A phenylalanine on a β-strand stands out among the many charged residues of this site, which spans a strand, a helix and nearby loops. The target is a head vertex assembly chaperone from an unclassified Straboviridae phage, possibly a single domain of it, and the binder is a 120-residue nanobody. All structures and changes in binding come from a model that evaluates predicted interfaces, and none is measured.

Target sequence: MTDKISKDQEIIKQAMSNVIQEMLIMLPDNTSHLVYILSLDMTSKGLKVEFNTLSEDRRDELAVHVEKCIMAQLEEITPKPKGIKKWLKLF

Starting nanobody: EVQLVESGGGLVQAGGSLRLSCAASGFTGSVESTTWYRQAPGKEREWVAAIYSDGSTTYADSVKGRFTISRDNSKNTVYLQMNSLKPEDTAVYYCNVMEMEDPHGFTLYWGQGTQVTVSS

Co-folded model of the target and the binder:
């Protein structure tokens, strides 16, 4: 069990290193906001994301979109046969 | 300590209903969203429905009109009412909670999932 969890976490960590860290996010009011991912860390409690933006007044709204972008990228770049299915279940 | 517990899954005939629960505790920051995802064997994880801190909700096109997400703040629980179930709704359903972290981010928490099986 611990060995299996470590293997799956390693797969996820490798995928996370390939996530694009500069994001231009368009919000529903058609404004665009630049976001920089400062860290992605898989903890025993969950996936911790830190990001920076000059649009601090929109941070909570941007966080929702940042999450969607990160999850989409992780799904796209994780090895397809089993990687996506496996890592999502480990949460 | 943060804990997420999904429940309410099971085996149901097509056309039937189930109500999933995501009970959450242990957050120290504000919760921005609770989202249900599902993943069927051999398929990519699919976003299903979300409820946000302002009470607004969104749904995937595939479940609009059949599924309703709601929140009971007194119990710190988010529900997914699933009606008119179809075999293609068969999947493990996961709840995901976004906790905002001052000042620089958020943490995503996932439950262990609850199995929903819809037989024809």
């Amino acid at each position: 069990m611990t060995d299996k969890i470590s293997k799956d976490q390693e797969i996820i960590k490798q995928a996370m290193s390939n996530v694009i860290q500069e994001m231009l996010i368009m919000l529903p009011d058609n404004t665009s906001h630049l976001v920089y991912i400062l860290s992605l860390d898989m903890t025993s409690k969950g996936l911790k994301v830190e990001f920076n933006t000059l649009s601090e007044d929109r941070r909570d709204e941007l966080a929702v979109h940042v999450e969607k972008c990160i999850m989409a990228q992780l799904e796209e770049i994780t090895p397809k046969p089993k990687g996506i299915k496996k890592w999502l279940k480990l949460f | 300590e943060v804990q997420l517990v999904e429940s309410g899954g099971g085996l149901v005939q097509a056309g039937g209903s189930l109500r999933l629960s995501c009970a959450a505790s242990g957050f120290t920051g504000s919760v921005e969203s609770t989202t249900w995802y599902r993943q069927a064997p051999g398929k990519e994880r699919e976003w299903v429905a979300a409820i946000y801190s302002d009470g607004s909700t969104t749904y995937a096109d595939s479940v609009k009109g059949r599924f309703t997400i709601s929140r009971d703040n007194s119990k710190n629980t988010v529900y997914l009412q699933m009606n008119s179930l179809k075999p293609e709704d068969t999947a493990v359903y996961y709840c995901n909670v976004m906790e905002m972290e001052d000042p620089h981010g958020f943490t995503l928490y996932w439950g262990q999932g609850t199995q929903v099986t819809v037989s024809s």

Numbering is sequential along each chain rather than by an antibody scheme. All mutations are in the nanobody, and each variant is compared with the reference, the best design up to that point. The first reference is the starting nanobody, which the model cannot place reliably on the target.

## Variant 1

N96H/M100N, both in CDR3, gives a poorer predicted binder. An imidazole replaces the amide at 96, and a short polar side chain replaces the flexible methionine at 100. Neither design docks convincingly, so contacts cannot explain the difference.

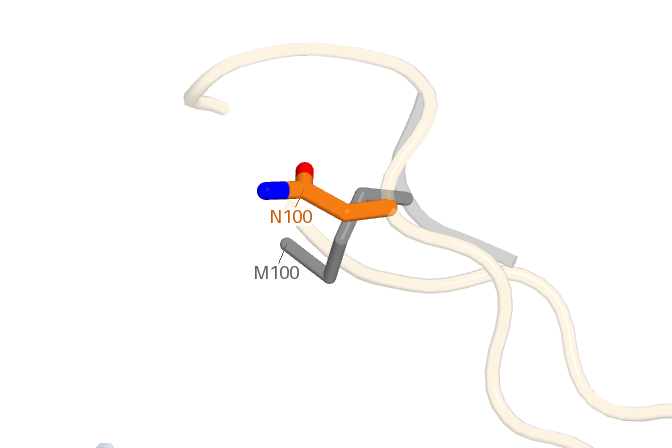
M100N, with the old binder laid onto the new pose, the old side chain gray and the new one orange; target residues, blue in these close-ups, are too distant to be drawn. In every panel, a dashed line is a polar contact in that particular model; the text goes by what most predictions agree on, which may be fewer bonds.

## Variant 2

Y52I/D54S, in CDR2, comes out ahead in the prediction and becomes the reference. The nanobody now has a defined pose, with Ile52 against Val64 on the target helix and Ser54 making no consistent contact. A branched hydrocarbon suits valine, and removing a carboxylate may ease the approach to an acidic helix, but the two effects cannot be separated.

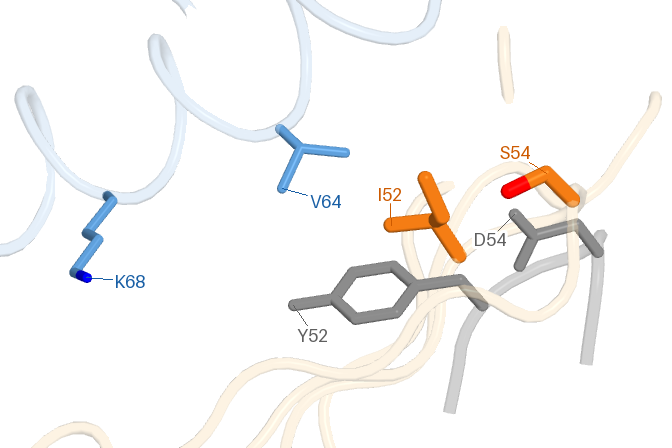
Y52I/D54S with target Val64 and Lys68.

## Variant 3

F106Y/L108G is expected to hurt binding. In the reference, these CDR3 residues pair through their backbones with target Val49 and Leu47. Phe106 lies among target Val49, Phe51, Ala63, Val66 and Glu67, while Leu108 touches Leu47, Glu67 and Met71.

The backbone pairing survives, but the pose shifts. Tyr106 hydrogen-bonds to target Asp60 and leaves Val66 and Glu67, and glycine gives up all of the leucine's side-chain packing. Poorer coverage of this largely nonpolar surface is a likely cost.

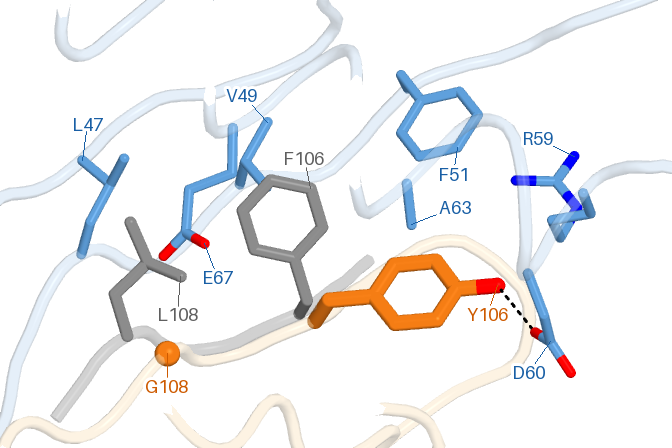
F106Y/L108G with target Leu47, Val49, Phe51, Arg59, Asp60, Ala63 and Glu67.

## Variant 4

With S33I/L108V, the design falls behind in the prediction. Ser33 in CDR1 only grazes the target helix, whereas Ile33 rests against its Asp60, a poor partner for a hydrocarbon. Val108 keeps the backbone bond and the contact with target Glu67, but no longer packs against Leu47 or Met71, presumably because it is shorter.

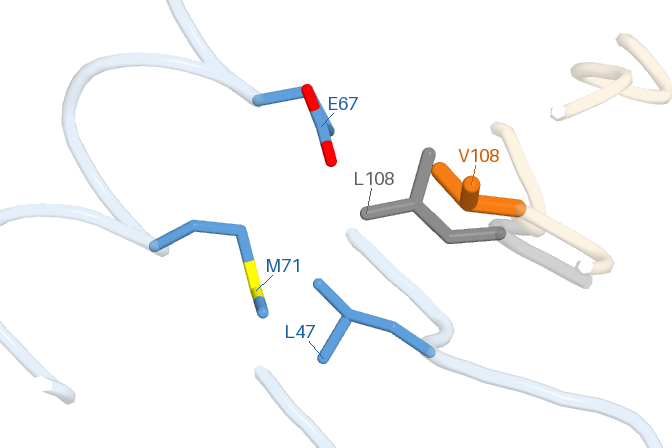
L108V with target Leu47, Glu67 and Met71.

## Variant 5

T35R/H104Q is a poorer predicted binder, and its placement becomes uncertain. In the reference, Thr35 sits at the edge of contact with target Glu67, and His104 forms a backbone hydrogen bond with target Phe51. Arginine could in principle pair with the glutamate, but may be too bulky here. Either mutation could be responsible.

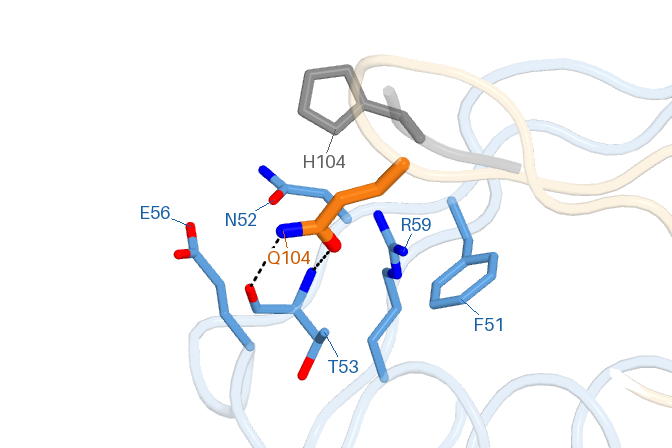
H104Q with target Phe51, Asn52, Thr53, Glu56 and Arg59.

## Variant 6

M98Q/G105S is a far better predicted binder and is carried forward as the reference. Met98 lies against target Ala63 and Glu67. Gln98 keeps that packing and adds hydrogen bonds to the Ala63 backbone and the Glu67 side chain. Ser105 settles against target Glu50, which glycine only brushes.

An amide of about methionine's length appears well matched to this partly polar stretch of helix, and serine may also steady the loop. The gain belongs to the pair.

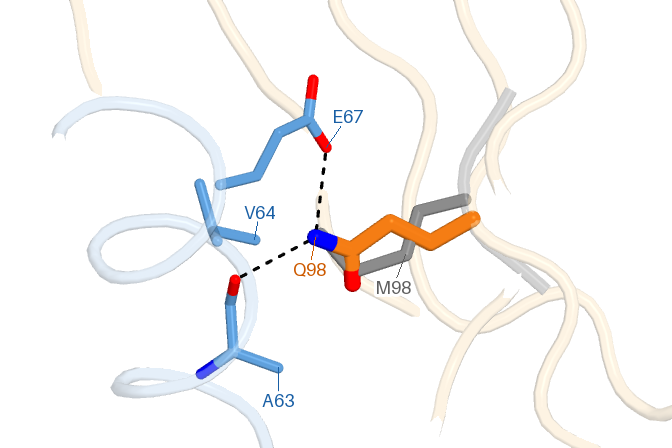
M98Q with target Ala63, Val64 and Glu67.

## Variant 7

P103F/F106W comes out behind in the prediction. Phe103 retains the backbone hydrogen bond to target Arg59 but loses the proline's packing against it. Trp106 touches the same target residues as Phe106, so the larger ring finds no new partner. Losing the proline's rigidity or crowding position 106 may contribute.

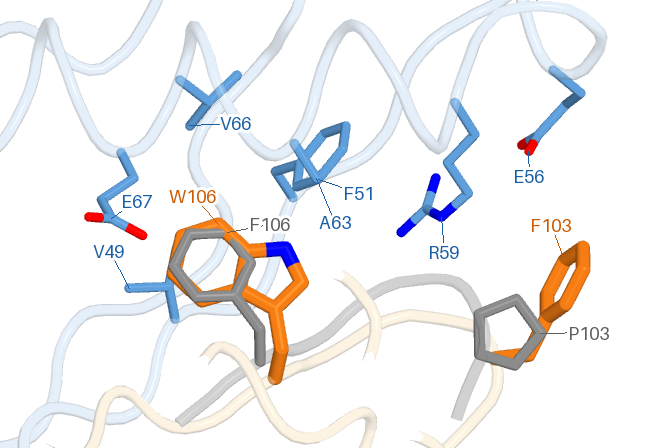
P103F/F106W with target Val49, Phe51, Arg59, Ala63, Val66 and Glu67.

## Variant 8

S33G/Q98S/H104N/Y109F is expected to hurt binding greatly. Ser98 is too short to reproduce the glutamine's hydrogen bonds and only skims target Glu67. Asn104 keeps the backbone bond to target Phe51 and gains a hydrogen bond to Arg59, but loses the histidine's packing against Phe51 and Glu56 and its hydrogen bond to Glu56.

Gly33 gives up only marginal contacts, and Phe109 meets target Lys45 as the tyrosine does. Positions 98 and 104 are therefore the likelier sources of the drop.

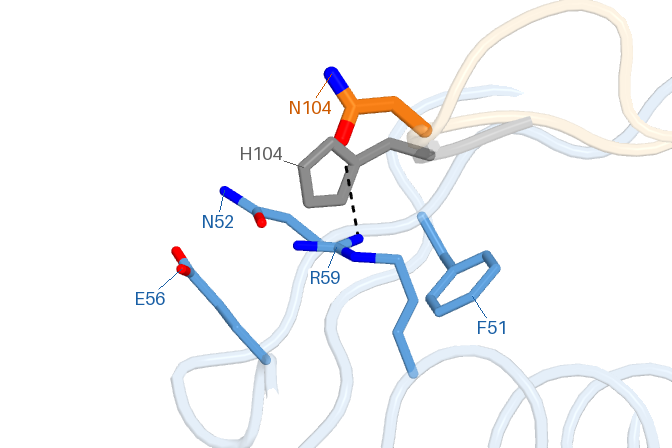
H104N with target Phe51, Asn52, Glu56 and Arg59.

## Variant 9

M100D/P103Q/S105W/F106I lands far behind in the prediction, with no dependable pose. Met100 contributes little contact in the reference, but Pro103, Ser105 and Phe106 all lie against the target, from Arg59 to the Val49–Phe51 strand. Adding a bulky indole while removing the neighboring phenyl ring may disrupt that fit, although no single mutation can be blamed.

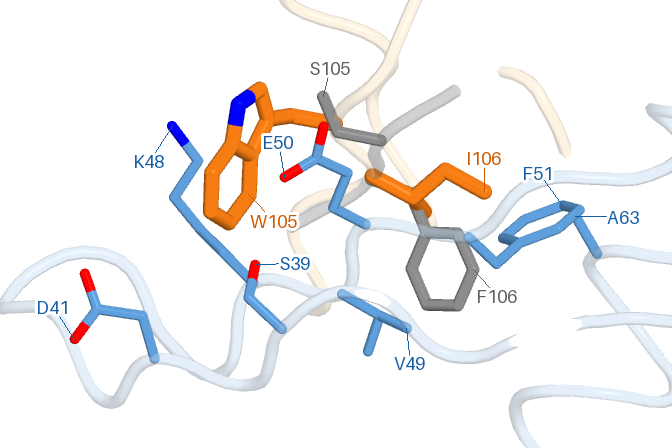
S105W/F106I with target Lys48, Val49, Glu50, Phe51 and Ala63.

## Variant 10

Q98E/F106I is a much poorer predicted binder, and the model cannot settle on a complex. Glutamate has the shape of Gln98 but lacks its hydrogen-bond donor, and would bring a negative charge beside target Glu67. Isoleucine remains hydrophobic but probably cannot span strand and helix as Phe106 does.

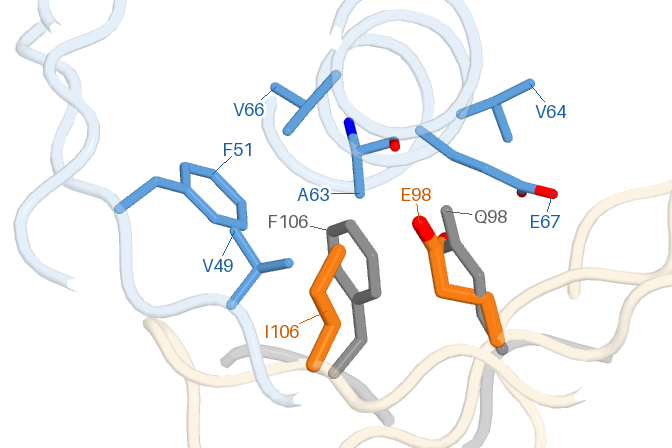
Q98E/F106I with target Val49, Phe51, Ala63, Val66 and Glu67.

## Variant 11

The prediction puts Q98L/T107A far behind, again without a reliable pose. Leucine cannot make the side-chain hydrogen bonds that Gln98 offers to target Ala63 and Glu67. Alanine trims Thr107, which rests against target Lys45 and Gly46, and is less inclined to form a strand. CDR3 may thus lose its hold on both helix and strand.

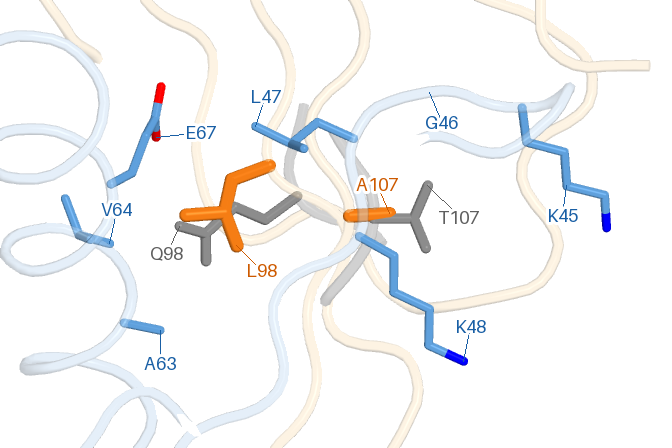
Q98L/T107A with target Lys45, Gly46, Ala63 and Glu67.

## Variant 12

E32L/Y109E leaves predicted binding about level, and the reference is kept. Leu32 removes a negative charge close to target Asp60 but also loses most of the contact there. Glu109 lies against target Lys45 as Tyr109 does, without forming a salt bridge. Both positions may be tolerant, or their effects may cancel.

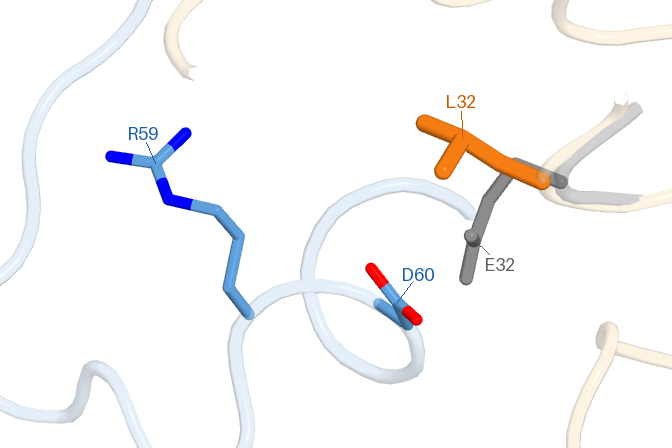
E32L with target Arg59 and Asp60.

## Variant 13

E32Q/S33F/F106V/Y109F is expected to hurt considerably, and no trustworthy pose emerges. The mutations at 32 and 109 are conservative, the first removing a charge near target Asp60 and the second a hydroxyl. Phe33 adds considerable bulk beside the target helix, and Val106 is much smaller than the ring it replaces between strand and helix, making these the more plausible causes.

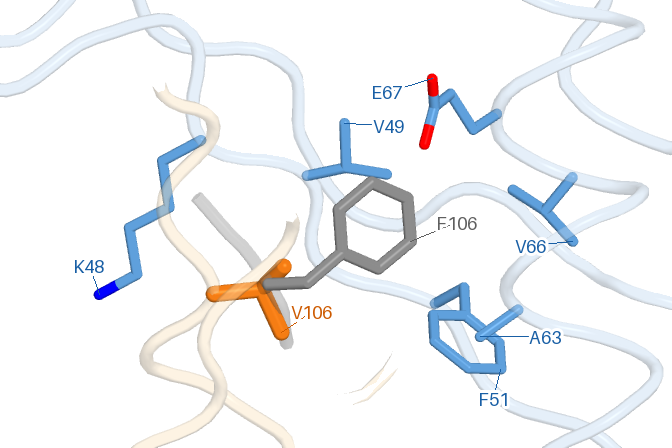
F106V, with the variant laid onto the earlier design's pose, beside target Val49, Phe51, Ala63, Val66 and Glu67.

## Variant 14

T35A/F106Y is a far poorer predicted binder whose position on the target is unresolved. Thr35 has little contact with the target, though it may support the nanobody's own structure. Tyr106 brings a hydroxyl to a mostly nonpolar patch. Variant 3, which shares that mutation, also falls behind, but neither tests it alone.

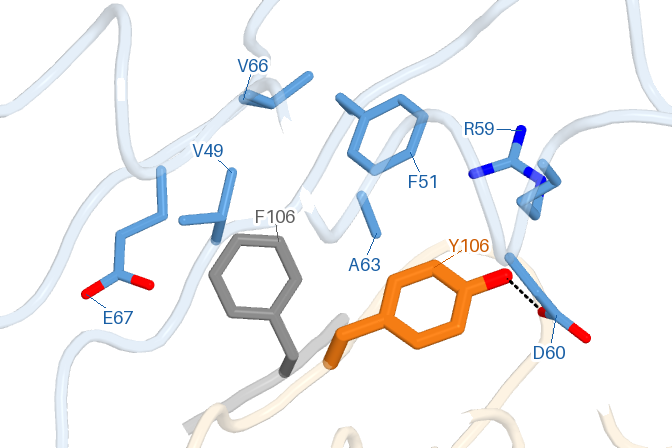
F106Y with target Val49, Phe51, Asp60, Ala63, Val66 and Glu67.

## Variant 15

S33N/I52T/M100D/P103R is expected to help binding and becomes the reference. Asn33 reaches further than serine, hydrogen-bonding to the backbone of target Asp60 and touching Val64. Thr52 keeps the isoleucine's contacts with target Asp60 and Glu61 but leaves Val64, which the nanobody's Ala50 now meets.

Asp100 replaces a scarcely engaged methionine with a salt bridge to target Arg59. Arg103 preserves the proline's contacts with Arg59 and adds a salt bridge to Asp60, while the unchanged Glu101 pairs with target Lys48. Each new charge also lies near a like one, but the pairing appears to outweigh this. M100D is also part of variant 9, so it does not ensure a gain.

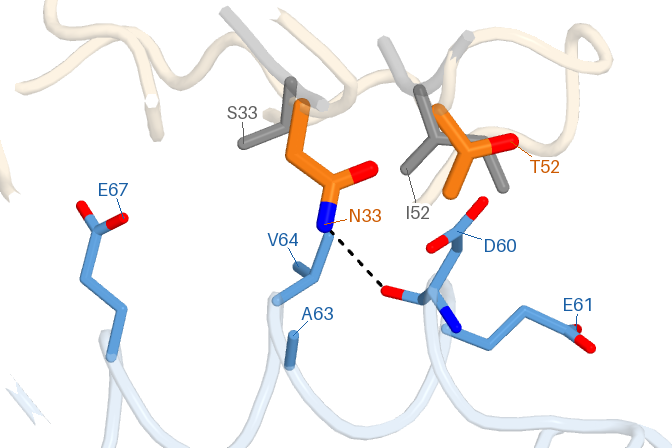
S33N/I52T with target Asp60, Glu61, Ala63, Val64 and Glu67.

## Variant 16

E101I/R103P/H104D/S105T comes out behind in the prediction. Ile101 and Pro103 give up the salt bridges to target Lys48 and Asp60. Asp104 retains the backbone bond to target Phe51, but loses the histidine's ring packing and its hydrogen bonds to Asn52 and Glu56. Thr105 touches target Lys48 in place of Glu50. The loss of polar contacts along CDR3 probably accounts for the decline.

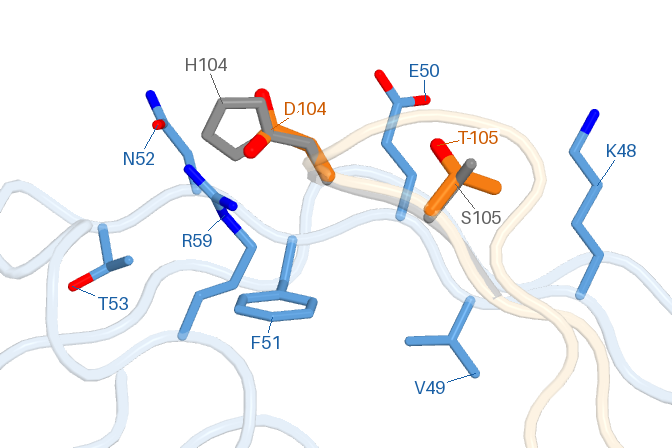
H104D/S105T with target Lys48, Val49, Glu50, Phe51, Asn52 and Arg59.

## Final design and the target's preferences

Variant 15 is the best design overall, a far better predicted binder than the start, with a confidently modelled interface. It carries S33N/Y52T/D54S/M98Q/M100D/P103R/G105S.

Final nanobody: EVQLVESGGGLVQAGGSLRLSCAASGFTGSVENTTWYRQAPGKEREWVAAITSSGSTTYADSVKGRFTISRDNSKNTVYLQMNSLKPEDTAVYYCNVQEDEDRHSFTLYWGQGTQVTVSS

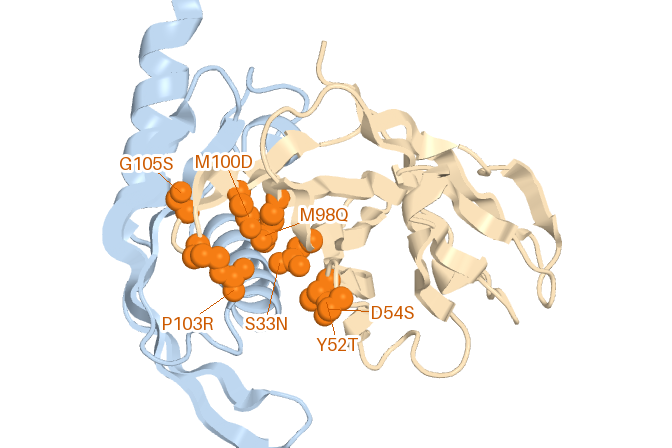
The final complex, with the target pale blue, the binder pale orange and side chains that differ from the start as orange spheres.

The predictions favor a CDR3 that runs along the target strand, with the backbones of His104, Phe106 and Leu108 bonded to target Phe51, Val49 and Leu47. They favor phenylalanine at 106 to bridge strand and helix, leucine at 108 to cover target Leu47, and histidine at 104 to reach Phe51, Asn52 and Glu56. At 98, the preferred side chain is a long neutral amide that can bond to target Ala63 and Glu67.

Around this core, the favored design has small polar residues at 33, 52 and 105 and complementary charges, with Glu99, Asp100, Glu101 and Arg103 facing target Lys45, Arg59, Lys48 and Asp60, respectively. The framework extends the interface, with Tyr37 against target Glu67 and Met71, Arg45 paired with Glu75, and Trp110 against Met71 and Leu88.

The predictions argue against replacing Phe106, whether with a branched side chain or another aromatic, and against shortening Leu108, exchanging His104 or Thr35, or making position 98 short, acidic or hydrophobic. Because every variant combines mutations, these preferences are inferences, best supported at 98, 104 and 106, where several different replacements all accompany poorer predicted binding.